Our target is chorismate mutase from the Terrabacteria group: METVKAFRGATTVDANTREAILAATRELLTEMIARNKIDPRRVISVFFTATPDLNAAFPAEAARQLGYNDWALLDSVEMAVPGSLPRCIRVLIHAYHGGPGQEVQHVYLREAKTLRPDRVAARD

Our starting binder is this nanobody: EVQLVESGGGVVQPGGSLRLSCVASRILDDGDPMAWYRQTPGNQRDWLATILNSDRTGYADSVKGRFTVSRDNAKNTVYLQMNSLRPEDTALYYCRDLSNPYWGQGTLVTVSS

Predicted starting complex, target first:
């Protein structure tokens, strides 16, 4: 009973440098995979956004560094909404995922913890 | 829960070689990406190398050409062959199962004359 699931993640980067961007992105990808038990062979697509103040590297390079060379990867710039979290990288993963008790866990690291769904809005 | 035990660390002279081993408590296969990291006091763990299978490896720029990651799934073991060691390679070395949030205890490598 495997279905396609979407996994969201976000983190922040300490500085606009190649190493800082790639290290933060590797950390985020690793936690998203581990916490959700995502099978890398079952990943459909991975989208990355970075806020405009992060332009020293493509976040998608971090996936290739981790050996995920077969993934369909896309980098994009995050909308520059005034007052939004700076130096922020977001990731959206689509993958086949399933089995009993397999709930999606969205991952928010570092300063991006302020973006967690339970902190953004109340639901009825 | 996967437990990982690193071994093979020690003291070695600059230019020398070491081979680290990481034994997992579970059966590993080519779908289980494994990685090596290292840590110096007061710093975060630095990524060094990842192996998905024999054809799918990745290396940090600082170790590319000197370190080689490999795996033997029959023994549930991942290796890190470290050649041309330098004093800046002195660190506590960890392996990690990238599908799980747990770390091993690490094995210490000291490169000094």
């Amino acid at each position: 009973m495997e279905t396609v699931k979407a996994f969201r993640g976000a983190t922040t980067v300490d500085a606009n440098t190649r190493e800082a961007i790639l290290a933060a992105t590797r950390e985020l990808l690793t936690e998203m995979i581990a916490r959700n038990k995502i099978d890398p062979r079952r990943v459909i697509s991975v989208f990355f956004t970075a806020t405009p103040d992060l332009n020293a590297a493509f976040p998608a390079e971090a996936a290739r560094q981790l050996g995920y060379n077969d993934w369909a990867l896309l980098d994009s710039v995050e909308m520059a909404v005034p007052g939004s979290l700076p130096r922020c990288i977001r990731v959206l993963i689509h993958a086949y995922h399933g089995g009993p008790g397999q709930e999606v866990q969205h991952v928010y690291l570092r300063e991006a913890k302020t973006l967690r769904p339970d902190r953004v809005a109340a639901r009825d | 829960e996967v437990q990982l035990v690193e071994s093979g660390g020690g003291v070695v002279q600059p230019g020398g070689s070491l081979r680290l081993s990481c034994v997992a408590s579970r059966i590993l296969d080519d779908g289980d990406p494994m990685a090596w990291y290292r840590q110096t006091p007061g710093n975060q763990r630095d990524w060094l190398a990842t192996i998905l299978n024999s054809d799918r490896t990745g290396y940090a720029d600082s170790v590319k050409g000197r370190f080689t990651v490999s795996r033997d799934n029959a023994k549930n073991t991942v290796y890190l062959q470290m050649n041309s060691l330098r004093p800046e390679d002195t660190a506590l070395y960890y392996c990690r199962d990238l599908s799980n949030p747990y770390w091993g205890q690490g094995t210490l490598v000291t490169v000094s004359s």

The site combines helical target residues, including T30, I33, A34, Q65 and L66, with two loop stretches, K37 to R41 and G67 to D70. Numbering runs sequentially along each chain and follows no antibody scheme. Every structure and binding effect here comes from calculation, not experiment. Each mutant carries one replacement in the nanobody and is compared with the best design so far, the incumbent.

## Tyrosine at 33

We begin in CDR1, with P to Y at position 33. The mutant is predicted to bind far worse, and we keep the starting design. The proline rests against the target's P40 and Y68, whereas with tyrosine the complex cannot be modelled reliably. Perhaps the larger ring does not fit, or the loop needs proline's rigidity.

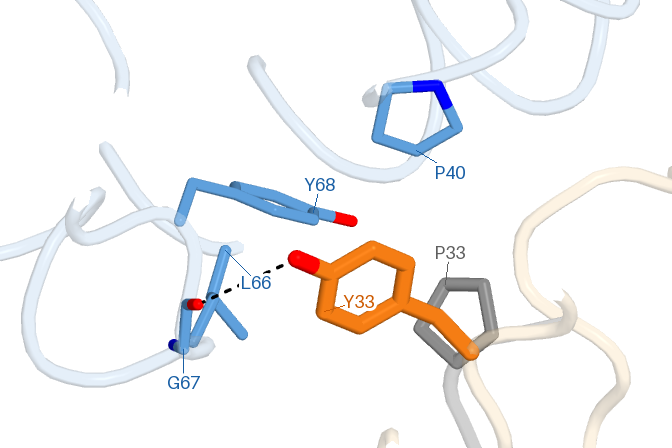
P to Y at binder position 33, with the old side chain gray, the new one orange, and target residues P40, L66, G67 and Y68 blue. Here and below, any dashes link polar atoms that lie close in one sampled model; the text goes by what most predictions agree on, which may be fewer bonds.

## Arginine at 99

In CDR3, we take S to R at position 99. The modelled interface improves, and this mutant becomes the incumbent. Serine only grazes the target's A34 and K37. Arginine lies along I38, D39 and P40 and hydrogen-bonds to the backbone of K37 and I38, while its own backbone bonds to K37. A long side chain tipped with hydrogen-bond donors seems well suited to this loop's carbonyls.

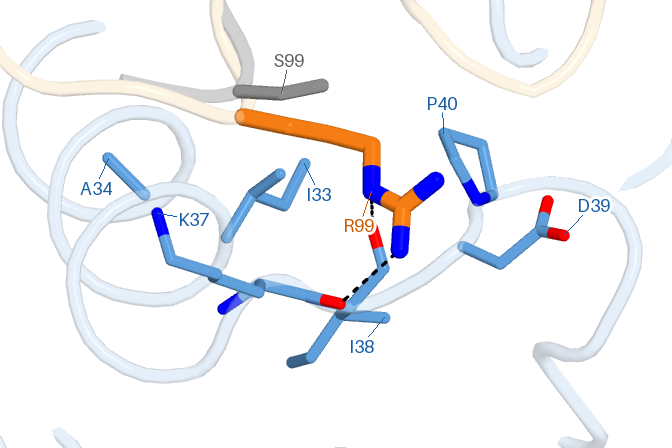
S to R at position 99, with target residues I33, A34 and K37 to P40.

## Glutamate at 31

Back in CDR1, G to E at position 31 is disfavored by the calculation, so glycine stays. Glycine sits at the fringe of the target's D39, P40 and R41. Glutamate leans against R41, but no salt bridge appears. That contact does not explain the loss, though an acid may be unwelcome so near D39.

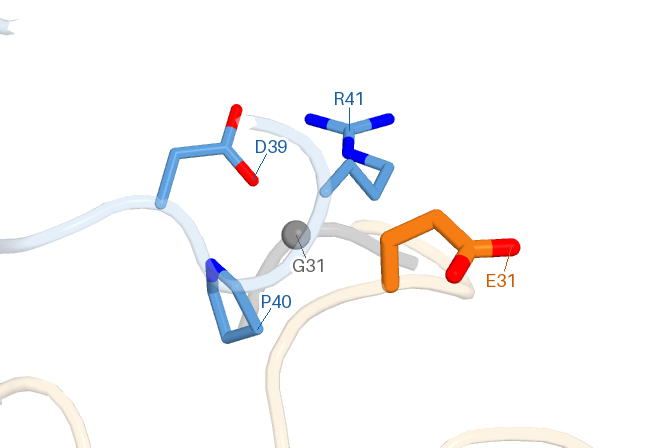
G to E at position 31, beside the target's D39, P40 and R41.

## Asparagine at 99

R to N at position 99 is expected to reduce affinity sharply, and we keep arginine. Its contacts with the target's K37 to P40 loop give way to a complex with no dependable placement. Asparagine can donate hydrogen bonds too, but it may be too short to make the same ones.

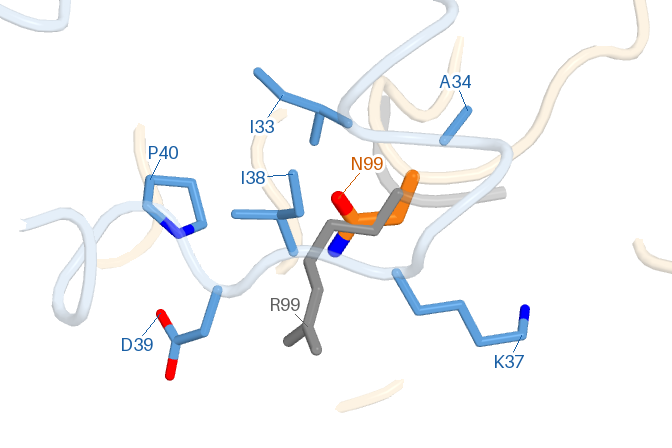
R to N at position 99, with target residues I33, A34 and K37 to P40.

## Asparagine at 56

Now to CDR2, where R to N at position 56 is predicted to strengthen binding. We carry it forward alongside R99. The old arginine forms a salt bridge with the target's D70. Asparagine gives that up and hydrogen-bonds to N69, including its backbone; elsewhere, the binder's P101 settles against target A34. Notice that a salt bridge can be expendable. A short amide may simply fit this loop better, although the new P101 contact could also contribute.

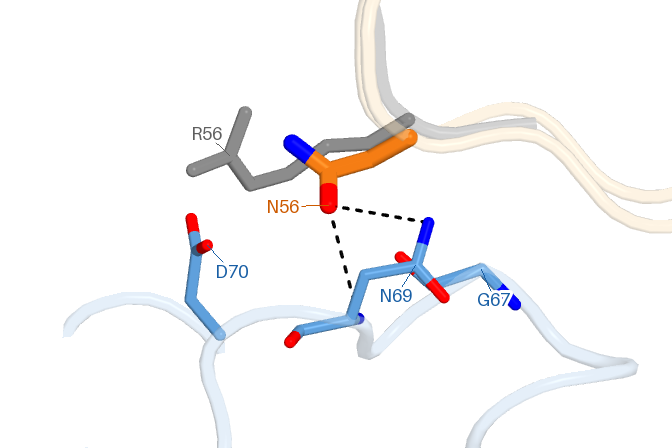
R to N at position 56, near the target's G67, N69 and D70.

## Aspartate at 58

With G to D at position 58, the modelled interface deteriorates severely, and the incumbent stands. This CDR2 glycine just brushes the target's R64, Q65 and G67. You might expect aspartate to pair with R64, but the mutant has no trustworthy bound arrangement. There may be little room here for a side chain.

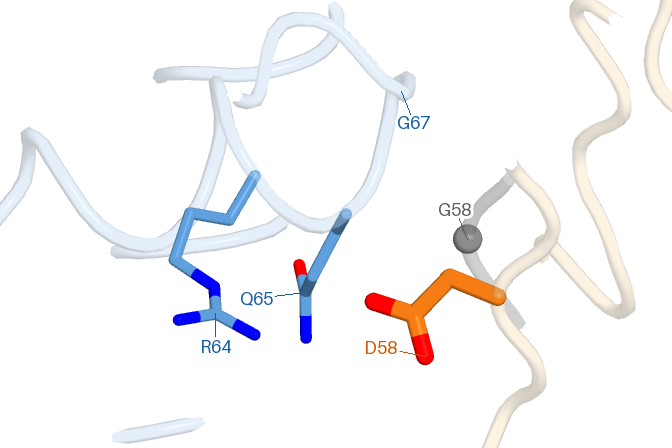
G to D at position 58, facing the target's R64, Q65 and G67.

## Tyrosine at 99

The mutant with R to Y at position 99 is predicted to bind worse, so arginine remains. In the incumbent, R99 lies against the target's I33, K37, I38 and D39 and bonds to the K37 backbone. Tyrosine keeps much of that packing, bonds to the I38 backbone, and uses its own backbone to bond to K37. It loses D39, however, which suggests that reach or positive charge matters near that acid.

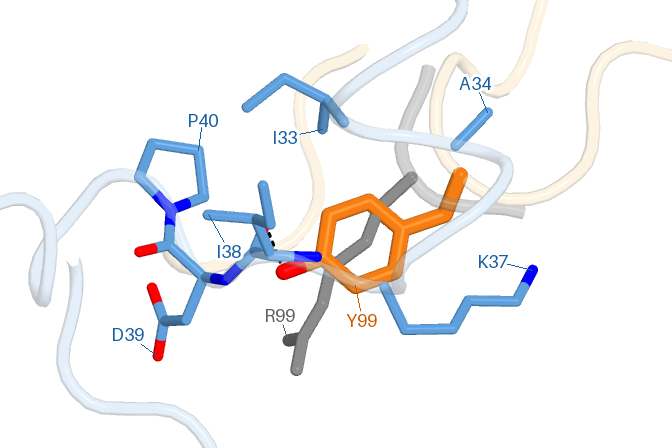
R to Y at position 99, with target residues I33, A34 and K37 to P40.

## Arginine at 50

In CDR2, T to R at position 50 is strongly disfavored by the calculation, and we discard it. Threonine sits against the target's L66; with arginine, the binder's placement becomes uncertain. A long, charged side chain is plausibly hard to accommodate against that leucine.

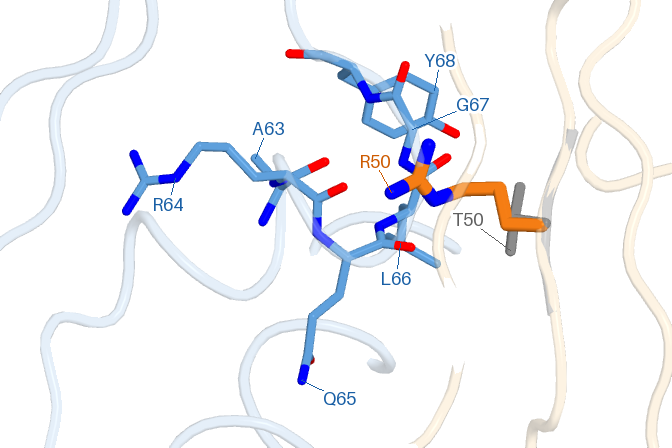
T to R at position 50, with the mutant laid onto the earlier design's pose beside target residues A63 to Y68.

## Tryptophan at 99

R to W at position 99 is predicted to weaken binding greatly, leaving the incumbent in place. Tryptophan still touches the target's K37, I38 and D39, but loses I33 and the hydrogen bond to the K37 backbone. CDR1 changes too: the binder's D29 loses a salt bridge to target R41, and its P33 parts from target Y68. The rigid ring may be shifting the whole binder.

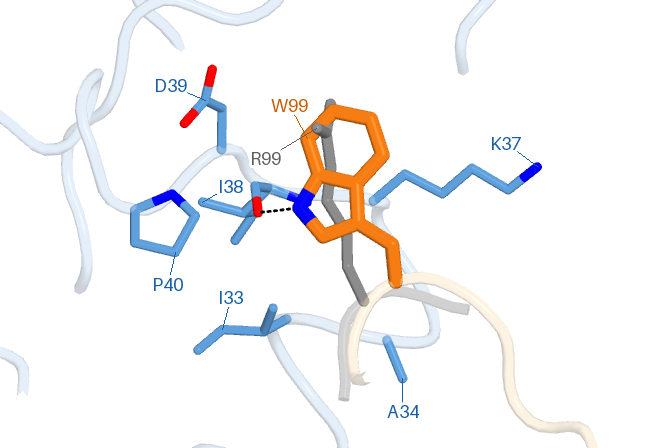
R to W at position 99, with target residues I33, A34 and K37 to P40.

## Glycine at 99

For R to G at position 99, the modelled interface deteriorates, and again we keep arginine. Its packing and hydrogen bonding shrink to a faint touch on the target's A34 and K37, and the binder's P101 comes off A34. Yet glycine costs less than asparagine or tryptophan, so an ill-fitting side chain may be worse here than none.

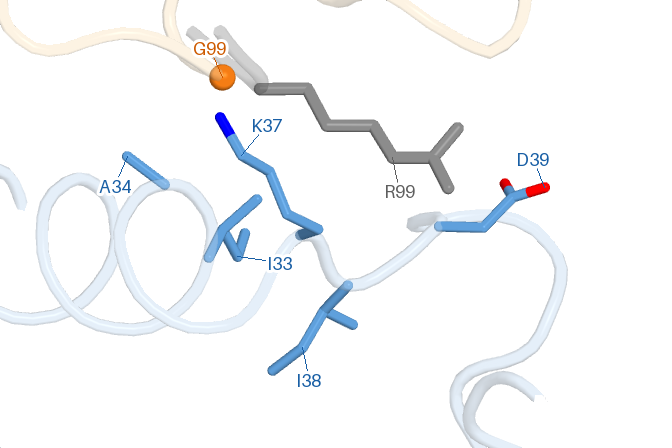
R to G at position 99, with target residues I33, A34, K37, I38 and D39.

## Serine at 50

T to S at position 50 is expected to enhance affinity. This becomes the incumbent, now carrying S50, N56 and R99. Both threonine and serine rest on the target's L66, so the contacts do not explain the gain. Serine keeps the hydroxyl and drops a methyl group, which may ease a tight fit.

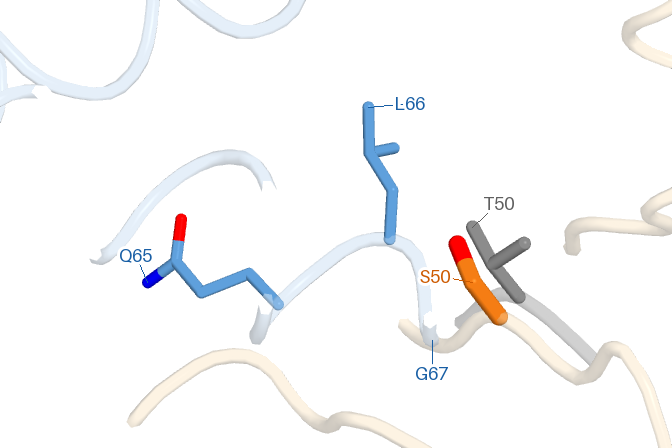
T to S at position 50, beside the target's Q65, L66 and G67.

## Alanine at 31

G to A at position 31 leaves predicted binding essentially unchanged, and the incumbent keeps its glycine. Both residues only skim the target's D39, P40 and R41. Apparently a methyl group is tolerated here, while the larger, charged glutamate carries a cost.

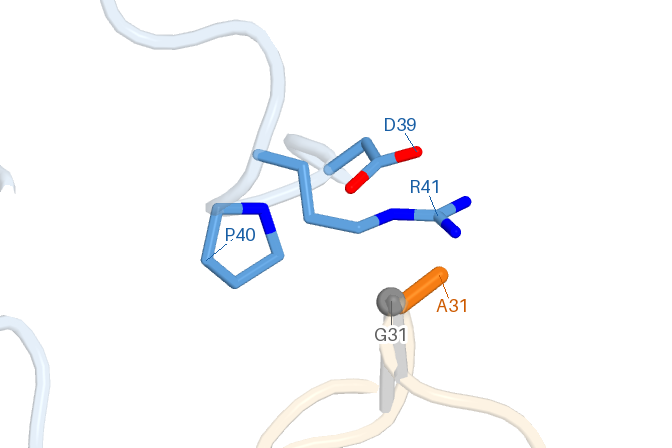
G to A at position 31, beside the target's D39, P40 and R41.

## Arginine at 55

In CDR2, D to R at position 55 makes no appreciable difference to expected affinity, so we do not carry it forward. Either side chain has only marginal contact with the target's N69. The backbone of binder T57 gains a hydrogen bond to N69, without evident benefit. Tolerating a charge reversal suggests that position 55 faces mostly solvent.

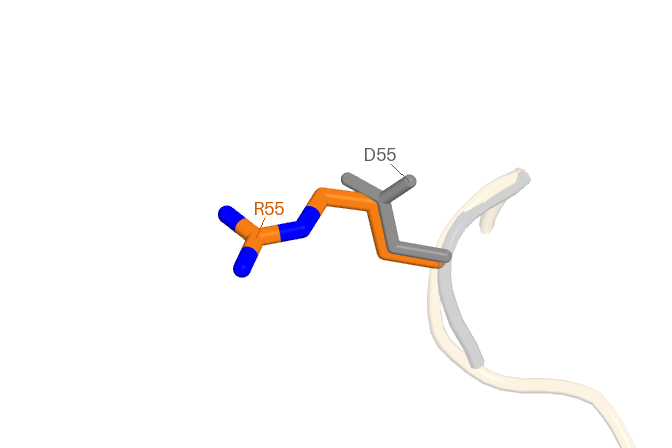
D to R at position 55, with no target residue close enough to be drawn.

## Leucine at 50

With S to L at position 50, the mutant is predicted to bind much worse, and serine stays. Serine touches the target's L66, so leucine might seem a natural hydrophobic partner, but no reliable complex emerges. Taken with arginine, this points to a limit on size.

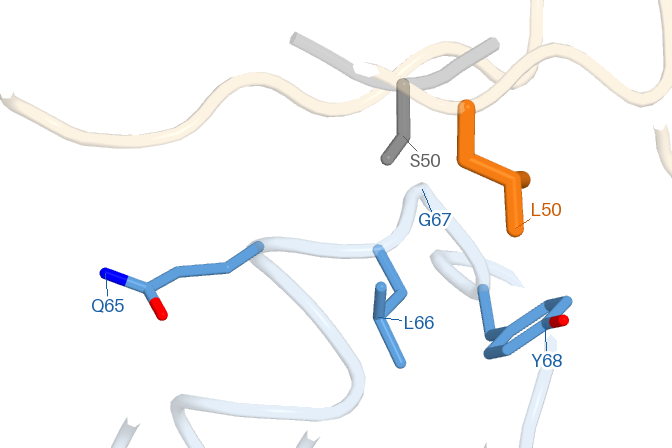
S to L at position 50, with target residues Q65 to Y68.

## Asparagine at 50

The calculation disfavors S to N at position 50, and we retain serine. Asparagine keeps the contact with the target's L66. Elsewhere, the backbone of binder D55 gains a hydrogen bond to target N69, while R99 loses target I33. Even modest extra bulk may nudge the binder out of position.

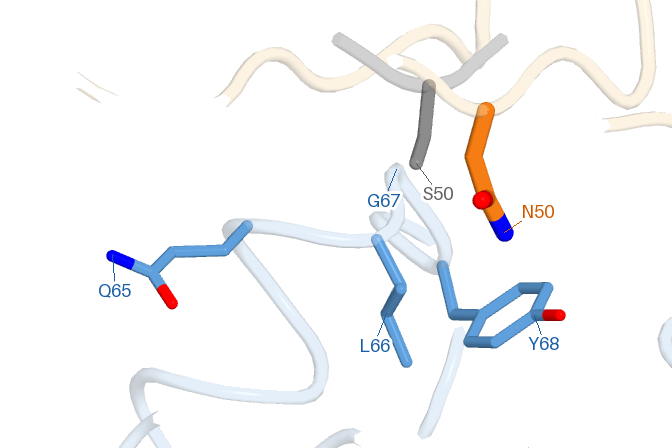
S to N at position 50, with target residues Q65 to Y68.

## Isoleucine at 100

In CDR3, N to I at position 100 is predicted to weaken binding, so asparagine stays. It hydrogen-bonds to the target's K37, which isoleucine's side chain cannot do; isoleucine merely grazes A34. The binder's R99 also stops packing against K37, and its P101 leaves A34. That polar contact probably helps hold the neighboring residues in place.

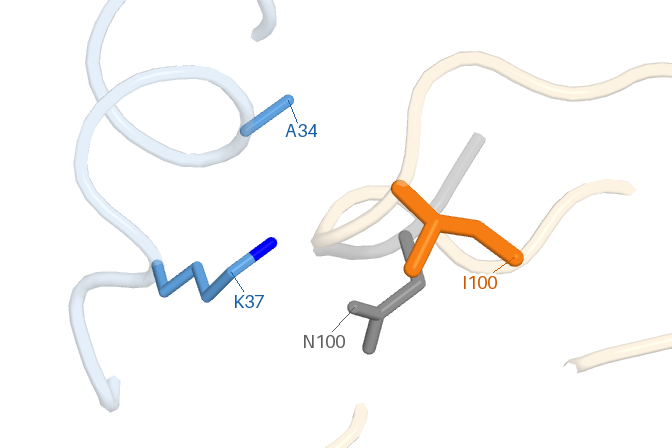
N to I at position 100, near the target's A34 and K37.

## What the target asks for

The best design combines S to R at position 99, R to N at position 56 and T to S at position 50. It is predicted to bind far better than the start, with a confidently modelled interface.

Here is its sequence: EVQLVESGGGVVQPGGSLRLSCVASRILDDGDPMAWYRQTPGNQRDWLASILNSDNTGYADSVKGRFTVSRDNAKNTVYLQMNSLRPEDTALYYCRDLRNPYWGQGTLVTVSS

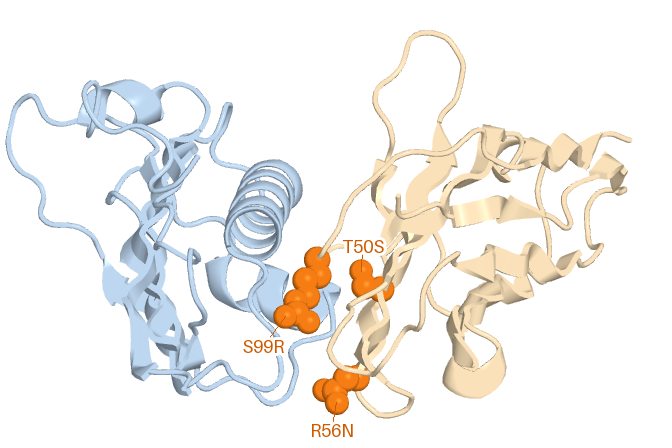
The whole final complex, with the target pale blue, the binder pale orange, and side chains that differ from the start as orange spheres.

In CDR3, the predictions favor a long, flexible hydrogen-bond donor at 99, where arginine reaches the target's I33 and K37 to D39. Beside it, they favor asparagine at 100, bonding to K37. In CDR2, they favor a small serine at 50 against L66 and a short amide at 56 for N69. In CDR1, they favor keeping proline at 33 against P40 and Y68.

Other modelled contacts are not tested by replacement. The binder's D29 and D61 form salt bridges with target R41 and R18, respectively. Its W47 rests on R26 and Q65, L52 on P40, L98 on T30, and P101 on A34.

The calculations argue against anything larger than serine at 50, tyrosine at 33, acids at 31 or 58, isoleucine at 100, and short or aromatic substitutes at 99. Alanine at 31 and arginine at 55 look neutral. Overall, the predictions favor compact residues where the fit appears close, and hydrogen bonds to the backbone of the target's loops.